Substitutions in a nanobody modelled against a DUF1330 domain-containing protein

The target is a DUF1330 domain-containing protein from a Gemmatimonadota bacterium.

Target sequence: MAVYKMIRIRVHDRDRCATYTRAASAALARHGGELLYQNERDAATRILVVRFPDAASSWAHQGDPEVQQALSTARGSFTRDIVALEGGP

Starting nanobody, numbered sequentially rather than by an antibody scheme: EVQLVESGGGLVQAGGSLRLFCAASGFTFRNFTVAWLRQAPGKRREWVALIFGDGETAYADSVKDRFTISRDNAKNTVSLQMNSLKPEDTAIYFCARFRHDTTILWGQGTQVTVSS

In silico complex, binder last:
């Protein structure tokens, strides 16, 4: 059952936030994730929609060591709001 | 009791337009994110569009520039204007309301059929 993650990022430090988003995006392929939408890269509020083949893949991406390290390094450079939608009935 | 009710589906010829509505009952849409998803026969449910509580929107590539999602907090509704419809847009369309701190609420769906 596919999982869609809808991610909103309010950017406080563009360079440090970009480092995080690059690492998170690079990890998508490792976990079967597909980027379906992103707004302009320099927007103060970034919006991304990604699709994973299942919940386990989404969770593995979230727990990816490189993603977690990048998130830790970028602390304070952005805030984010993530909602996951499972494929429904 | 809290629920979502979709409406506005129907049969339309290719190139035509439809407007879907997602109406909230038992709660207000203010500050919730709302998405439209669709499911064609034999296919997985796929994301179509979303609108955040502050009005920012996002669209799947397959519907970009043809569909417009909007919200009307005074009427407690979210709508999906669908223009330039194609047979591949034929599906059951579902709305979902969510926020990171709440349980996802799904509607029952409304059928859209686009004939050539």
């Amino acid at each position: 059952m596919a999982v869609y993650k809808m991610i909103r990022i309010r950017v406080h430090d563009r360079d440090r936030c970009a480092t995080y988003t690059r690492a998170a995006s690079a990890a998508l392929a490792r976990h079967g994730g597909e980027l379906l939408y992103q707004n302009e890269r320099d927007a103060a509020t970034r919006i991304l929609v990604v699709r994973f083949p299942d919940a386990a893949s989404s969770w593995a991406h979230q727990g990816d060591p490189e993603v977690q390290q990048a998130l830790s390094t970028a602390r304070g450079s952005f805030t984010r709001d993530i909602v996951a939608l499972e494929g429904g009935p | 009791e809290v629920q979502l009710v979709e409406s506005g589906g129907g049969l339309v010829q290719a190139g035509g337009s439809l407007r879907l509505f997602c109406a909230a009952s038992g709660f207000t849409f203010r500050n919730f994110t709302v998405a439209w998803l669709r499911q064609a026969p034999g296919k997985r449910r796929e994301w179509v569009a979303l609108i955040f509580g502050d009005g920012e929107t996002a669209y799947a590539d397959s519907v970009k520039d043809r569909f417009t999602i909007s919200r009307d907090n005074a009427k407690n509704t979210v709508s999906l204007q669908m223009n330039s419809l194609k047979p591949e847009d034929t599906a059951i369309y579902f709305c979902a309301r969510f926020r990171h701190d709440t349980t996802i609420l799904w509607g029952q769906g409304t059928q859209v059929t686009v004939s050539s």

All structures and effects on binding described here are computed predictions, not measurements.

The starting nanobody serves as the template, the best design so far, to which substitutions are applied. The first design makes Ala58Tyr in CDR2, where alanine rests against target Tyr37. Predicted affinity decreases. The variant has no reliable binding pose, and a likely explanation is that the space beside Tyr37 fits a methyl group but not an aromatic ring.

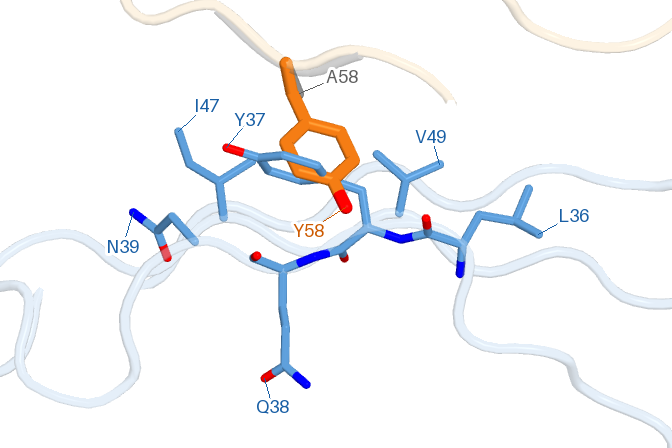
Ala58Tyr overlaid on the template's pose near target Leu36, Tyr37, Ile47 and Val49, with the old side chain gray, the new one orange and target residues blue. Each close-up shows one of several predicted models, with close polar atoms joined by dashes; a bond that most other predictions lack is treated as absent in the text.

Ala35Asp changes a CDR1 residue that just reaches target Met6 and Leu85. The modelled interaction gets much weaker, and the complex cannot be placed with confidence. A carboxylate between these hydrophobic side chains would probably give up its water without finding a polar partner.

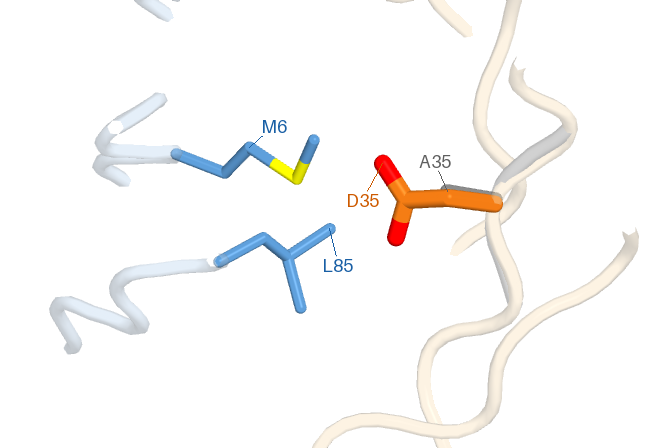
Ala35Asp overlaid on the template's pose, with target Met6 and Leu85.

The next design pairs Leu50Arg in CDR2 with Ile104Phe in CDR3. The leucine lies against target Met6 and the isoleucine against target Leu85. This design is predicted to bind far more weakly and has no dependable pose. Burying a charge at Met6 is a plausible cause, although the phenylalanine may also contribute.

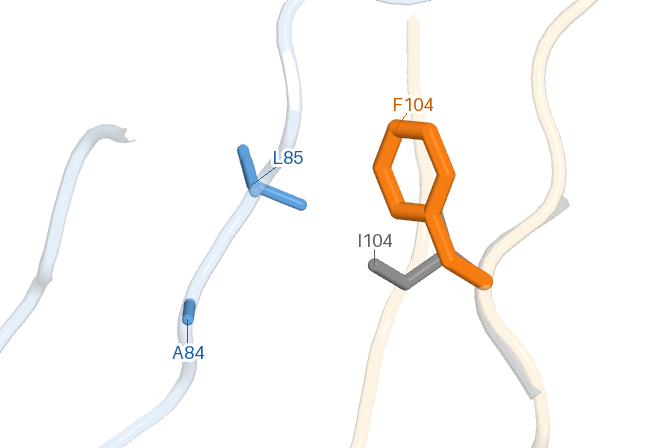
Ile104Phe overlaid on the template's pose, with target Ala84 and Leu85.

Leu50Trp replaces the same Met6-facing leucine, and comes with His100Tyr in CDR3, where histidine lightly brushes target Asp81, Ile82 and Val83. The pair is predicted to impair binding. Trp50 reaches target Met6 and Leu85, Tyr100 packs against Ile82, and binder Phe52, Phe94 and Trp106 pick up contacts. However, binder Trp47 and Phe98 both lose Met6. The large indole may displace its neighbours, but the two substitutions cannot be judged separately.

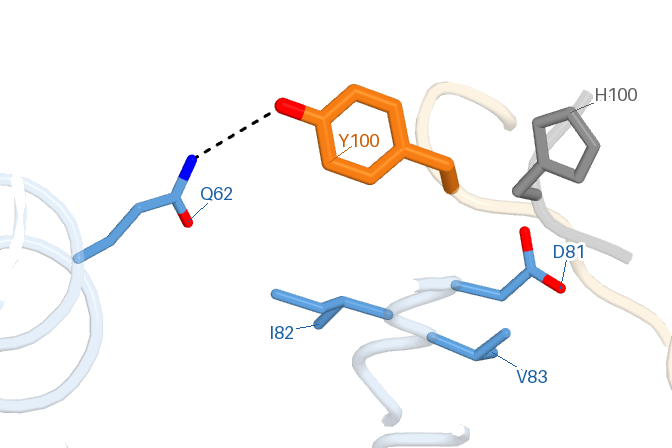
His100Tyr beside target Gln62, Asp81, Ile82 and Val83.

Tyr59Pro alters a CDR2 residue in marginal contact with target Tyr37. The result is a poorer predicted binder with an uncertain pose. Proline lacks an amide hydrogen and restricts the backbone, so it may distort the strand that holds binder Ala58 against the target.

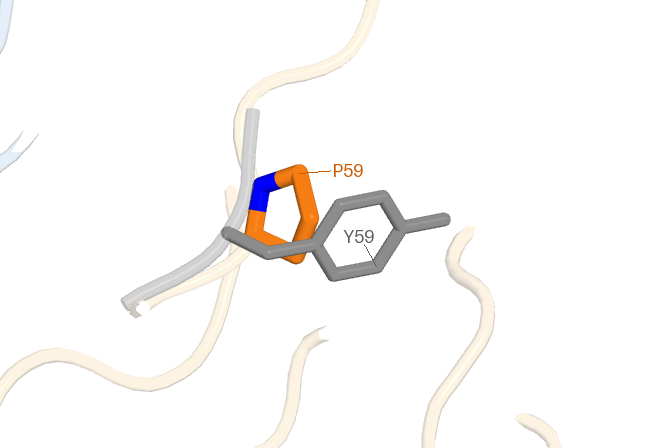
Tyr59Pro, with no target residue near enough to draw.

Ala35Tyr is combined with Arg99Phe. The alanine sits at the edge of target Met6 and Leu85, and the CDR3 arginine grazes target Val83. Predicted affinity decreases sharply, and no convincing pose emerges. Taken with Ala35Asp, this suggests that position 35 has little room for anything larger or more polar than alanine, though Phe99 could share the blame.

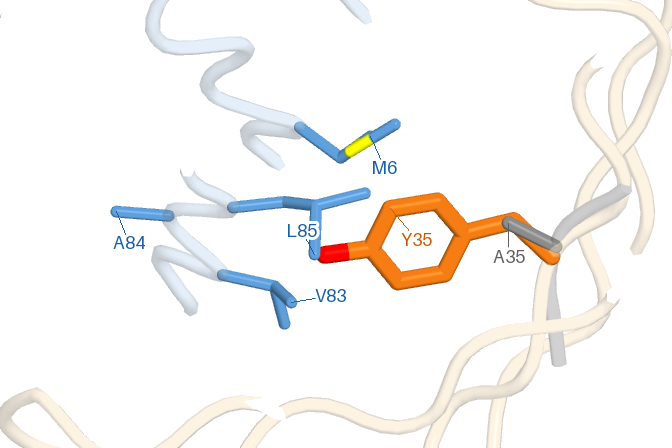
Ala35Tyr beside target Met6, Val83, Ala84 and Leu85.

Another design joins Leu50Arg to Ile104Met, changing the residues that cover target Met6 and Leu85, respectively. The modelled interaction gets far weaker, again without a reliable pose. Arg50 is common to this design and the one with Phe104, and methionine is a fairly mild replacement for isoleucine. The arginine is therefore the likelier cause, although it is never tested alone.

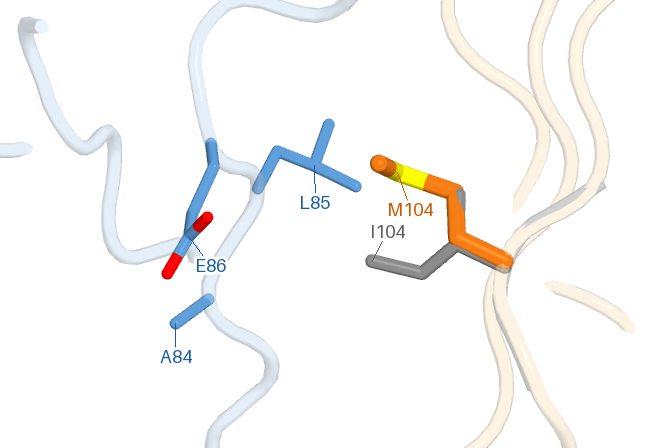
Ile104Met overlaid on the template's pose, with target Ala84, Leu85 and Glu86.

Thr57Arg changes a CDR2 residue that skims target Tyr37 and Ile47. Predicted binding stays about the same, and the substitution is not kept. Arg57 retains only a faint contact with Tyr37, so it probably points mostly into solvent. Binder Phe94 and Trp106 gain contacts with the target's C-terminal loop, to no evident benefit.

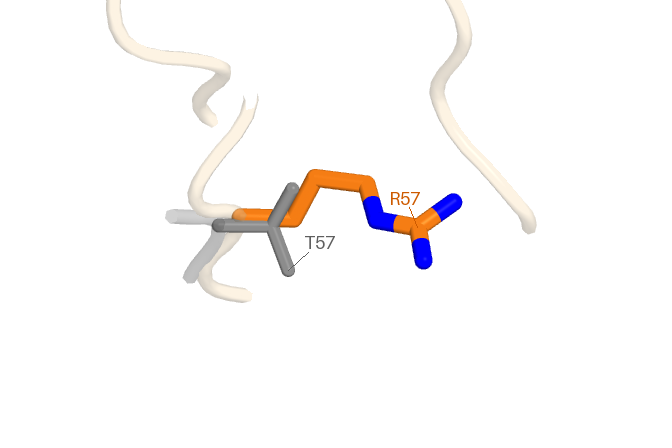
Thr57Arg, with no target residue close enough to show.

Arg99Gln removes the charge from the CDR3 residue that grazes target Val83. Predicted affinity is essentially unchanged, and the starting nanobody remains the template. Gln99 makes no consistent target contact, while binder Phe94 and Trp106 again meet the C-terminal loop. The positive charge appears dispensable in this setting.

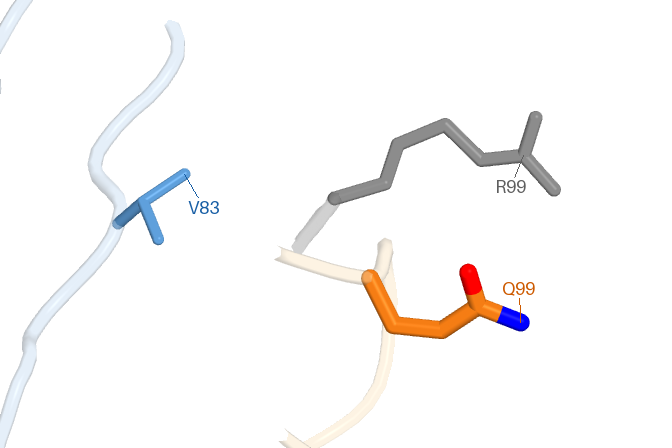
Arg99Gln beside target Val83.

Gly53Asp in CDR2 is made together with His100Ser in CDR3. The glycine has no regular contact with the target, and the histidine brushes target Asp81, Ile82 and Val83. This design is predicted to bind more tightly and becomes the template. Asp53 forms a salt bridge with target Arg8, which already pairs with binder Asp54, and Ser100 hydrogen-bonds to target Asp81. Binder Trp106 also settles against target Gly87 and Pro89. Both new side chains suit their charged partners, so either or both may account for the gain.

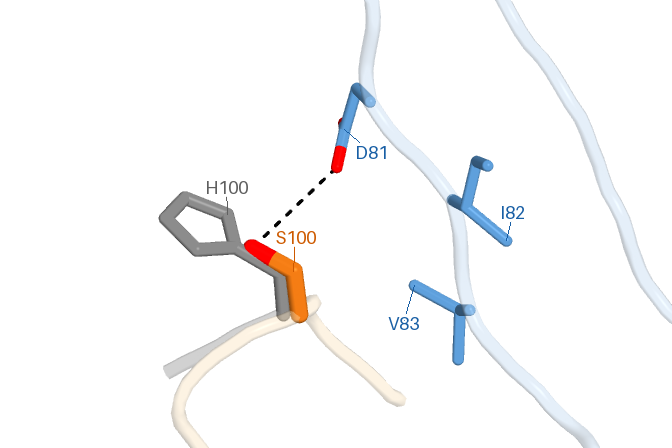
His100Ser beside target Asp81, Ile82 and Val83.

On this template, Phe52Gly removes a CDR2 ring that lies against target Arg8 and Ile47. The design is a much poorer predicted binder and cannot be docked with confidence. Glycine leaves these side chains uncovered, and its flexibility may also loosen the loop that presents binder Asp53 and Asp54.

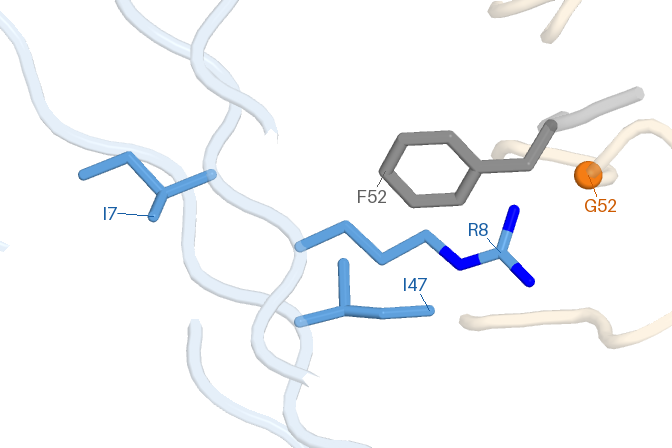
Phe52Gly beside target Ile7, Arg8 and Ile47.

Thr33Tyr enlarges a CDR1 residue that has no consistent contact with the target. Predicted affinity increases, and the substitution is carried forward in a new template. Tyr33 hydrogen-bonds to target Arg8 and Asp81 and packs against Asp81 and Val83. Tyrosine seems to span a gap that threonine cannot, offering its ring to the nonpolar surface and its hydroxyl to the charged residues.

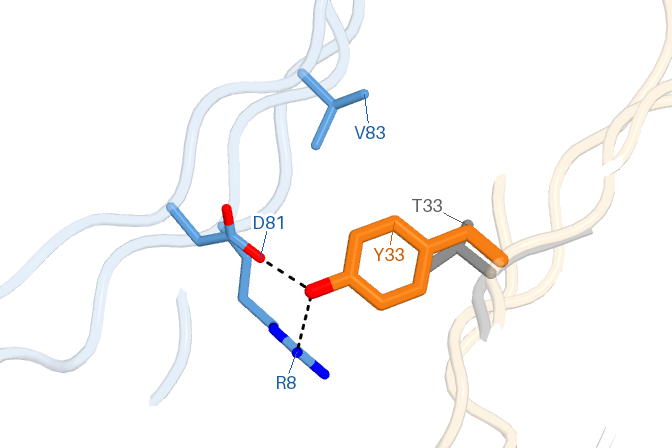
Thr33Tyr beside target Arg8, Asp81 and Val83.

Ala96Met lengthens a CDR3 residue that only just meets target Leu85. It is predicted to impair binding severely. Met96 does pack against Leu85, but binder Trp106 loses its contact with that residue and binder Tyr33 loses target Val83. The added bulk probably pushes apart surfaces that already fit, despite being suitably hydrophobic.

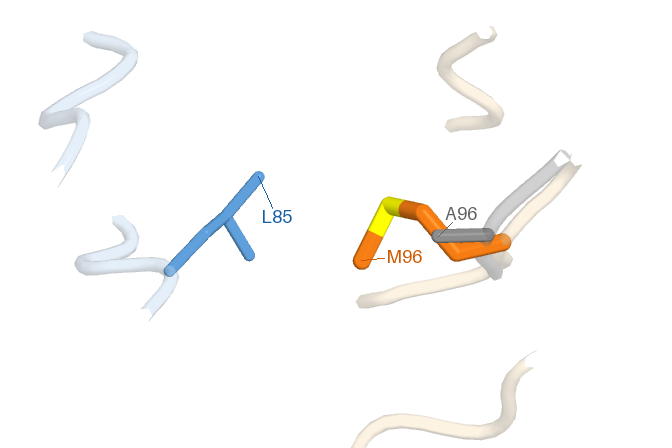
Ala96Met beside target Leu85.

Thr57Val exchanges a hydroxyl for a methyl group at a position in slight contact with target Tyr37. The modelled interaction is about as strong as before, and the template keeps threonine. Val57 makes the same slight contact. Since arginine is also tolerated, this side chain appears to matter little.

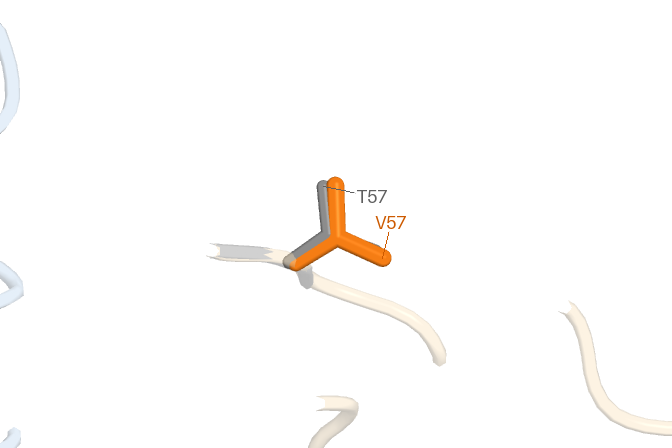
Thr57Val, with no target residue within drawing range.

Ile104Lys puts a charge in place of the CDR3 side chain that now rests on target Leu85 and Glu86. The design is predicted to bind more weakly. Lys104 still packs against Leu85 and hydrogen-bonds to the backbone of target Ala84, while binder Arg45 gains packing and a backbone hydrogen bond at target Pro89. These additions apparently do not make up for losing a branched hydrophobic side chain over Leu85.

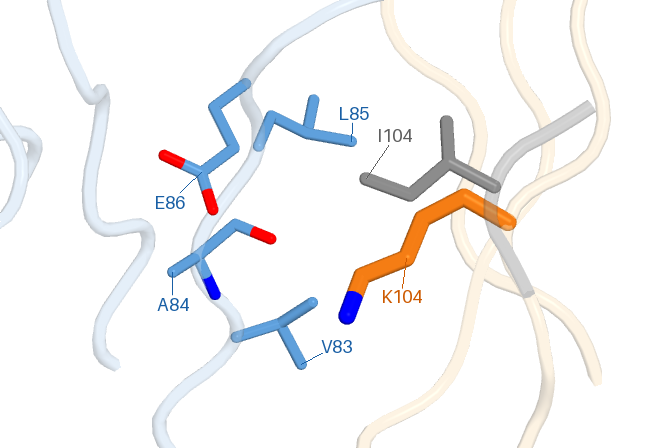
Ile104Lys beside target Val83, Ala84, Leu85 and Glu86.

Glu56Asp and Tyr59Lys are introduced together in CDR2, where the glutamate packs against target Ile47 and the tyrosine skims target Tyr37. Predicted affinity hardly moves, and neither is retained. Asp56 and Lys59 reproduce the contacts of the residues they replace. Position 56 still presents an acid to a hydrophobic partner, and the tolerance of lysine fits the idea that proline at position 59 acts through the backbone.

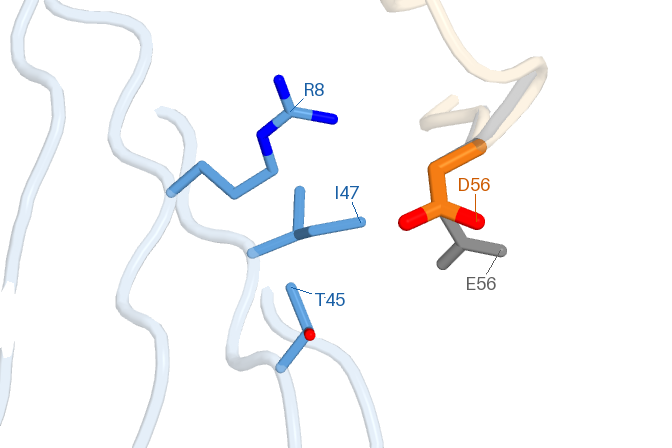
Glu56Asp beside target Arg8, Thr45 and Ile47.

Arg99Glu reverses the charge of the CDR3 residue bordering target Val83. The modelled interaction gets much weaker. Glu99 touches Val83 just as lightly, so the contacts do not explain the loss. Glutamine is tolerated on the earlier template, which hints that the negative charge is at fault, perhaps through repulsion from target Asp81 or a change in the loop's shape.

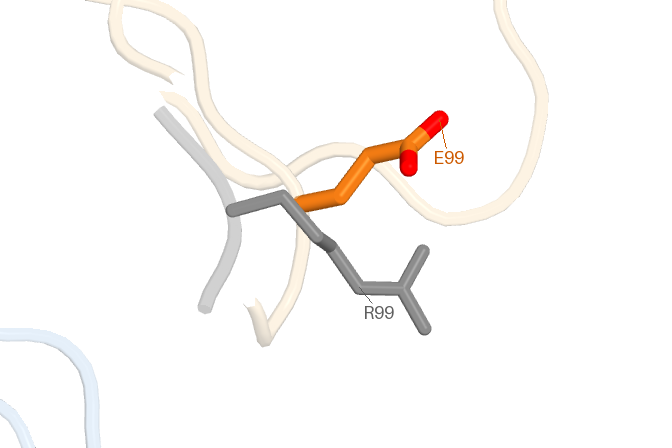
Arg99Glu, with no target residue near enough to draw.

Glu56Val replaces the CDR2 acid lying against target Ile47. The design is a better predicted binder and becomes the template. Val56 keeps the Ile47 contact, and a nonpolar side chain plausibly suits it better than either glutamate or aspartate. The interface also shifts elsewhere. Binder Arg44 gains a salt bridge with target Glu34 and packs against Arg51, and binder Trp106 hydrogen-bonds to the backbone of target Glu86. Meanwhile, binder Leu37 loses target Leu85, and binder Trp47 loses target Met6 and a backbone hydrogen bond with Tyr4. The gain may therefore not be wholly local.

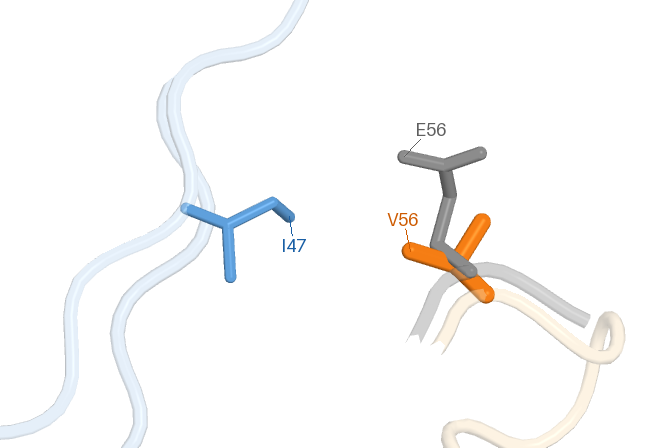
Glu56Val beside target Ile47.

Phe29Leu changes a CDR1 residue with no steady contact to the target. Predicted binding is much the same, and the template is unchanged. Leu29 also stays clear of the target, and probably preserves the hydrophobic support that phenylalanine gives the loop.

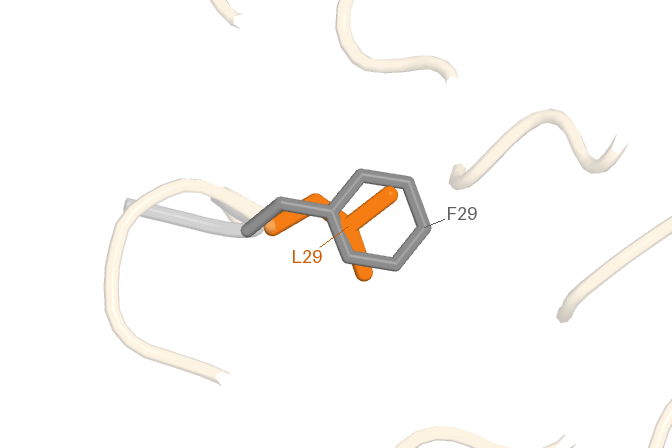
Phe29Leu, with no target residue close enough to show.

The best design overall carries Thr33Tyr, Gly53Asp, Glu56Val and His100Ser. It is predicted to bind far more tightly than the starting nanobody, and its interface is modelled with confidence. The hydrogen bond from binder Ser100 to target Asp81 is not among its steady contacts, so that residue's contribution remains uncertain.

Final sequence: EVQLVESGGGLVQAGGSLRLFCAASGFTFRNFYVAWLRQAPGKRREWVALIFDDGVTAYADSVKDRFTISRDNAKNTVSLQMNSLKPEDTAIYFCARFRSDTTILWGQGTQVTVSS

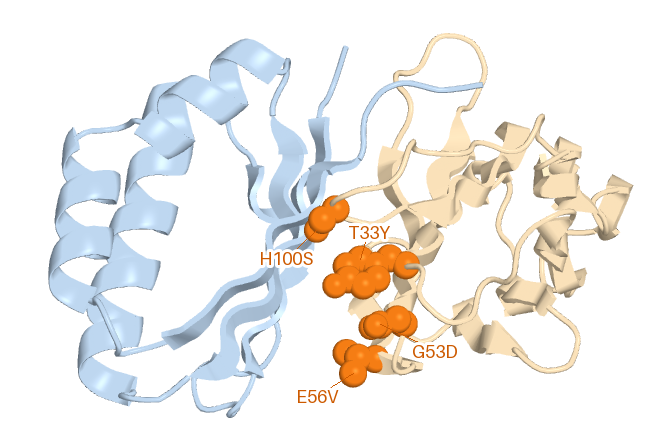
The whole final complex, with the target pale blue, the binder pale orange and the side chains that differ from the start shown as orange spheres.

Overall, the predictions favor a binder that covers the target's hydrophobic strands with closely fitting nonpolar side chains. Binder Leu50, Phe98 and Ile104 cover the patch formed by target Met6, Val83 and Leu85, while Phe52 and Val56 meet target Ile47. At target Arg8, the favored arrangement combines the ring of binder Phe52, acids at positions 53 and 54, and a tyrosine at position 33 that also reaches target Asp81. Framework residues, which these designs leave unaltered, supply much of the remaining interface. Binder Trp47 lies on target Tyr4, Leu36, Tyr37 and Val49, Leu37 and Arg45 engage target Tyr4, Arg44 pairs with target Glu34, and Phe94 and Trp106 hold the C-terminal loop.

The predictions also favor keeping alanine at binder positions 35, 58 and 96, where space appears tight. They argue against charged side chains facing the hydrophobic patch at positions 35, 104 and probably 50, and against losing the ring at 52, proline at 59 or glutamate at 99. Positions 29 and 57 tolerate the replacements tried without predicted gain. Added contacts appear most useful when they reach a chemically suitable partner without displacing the packing already in place.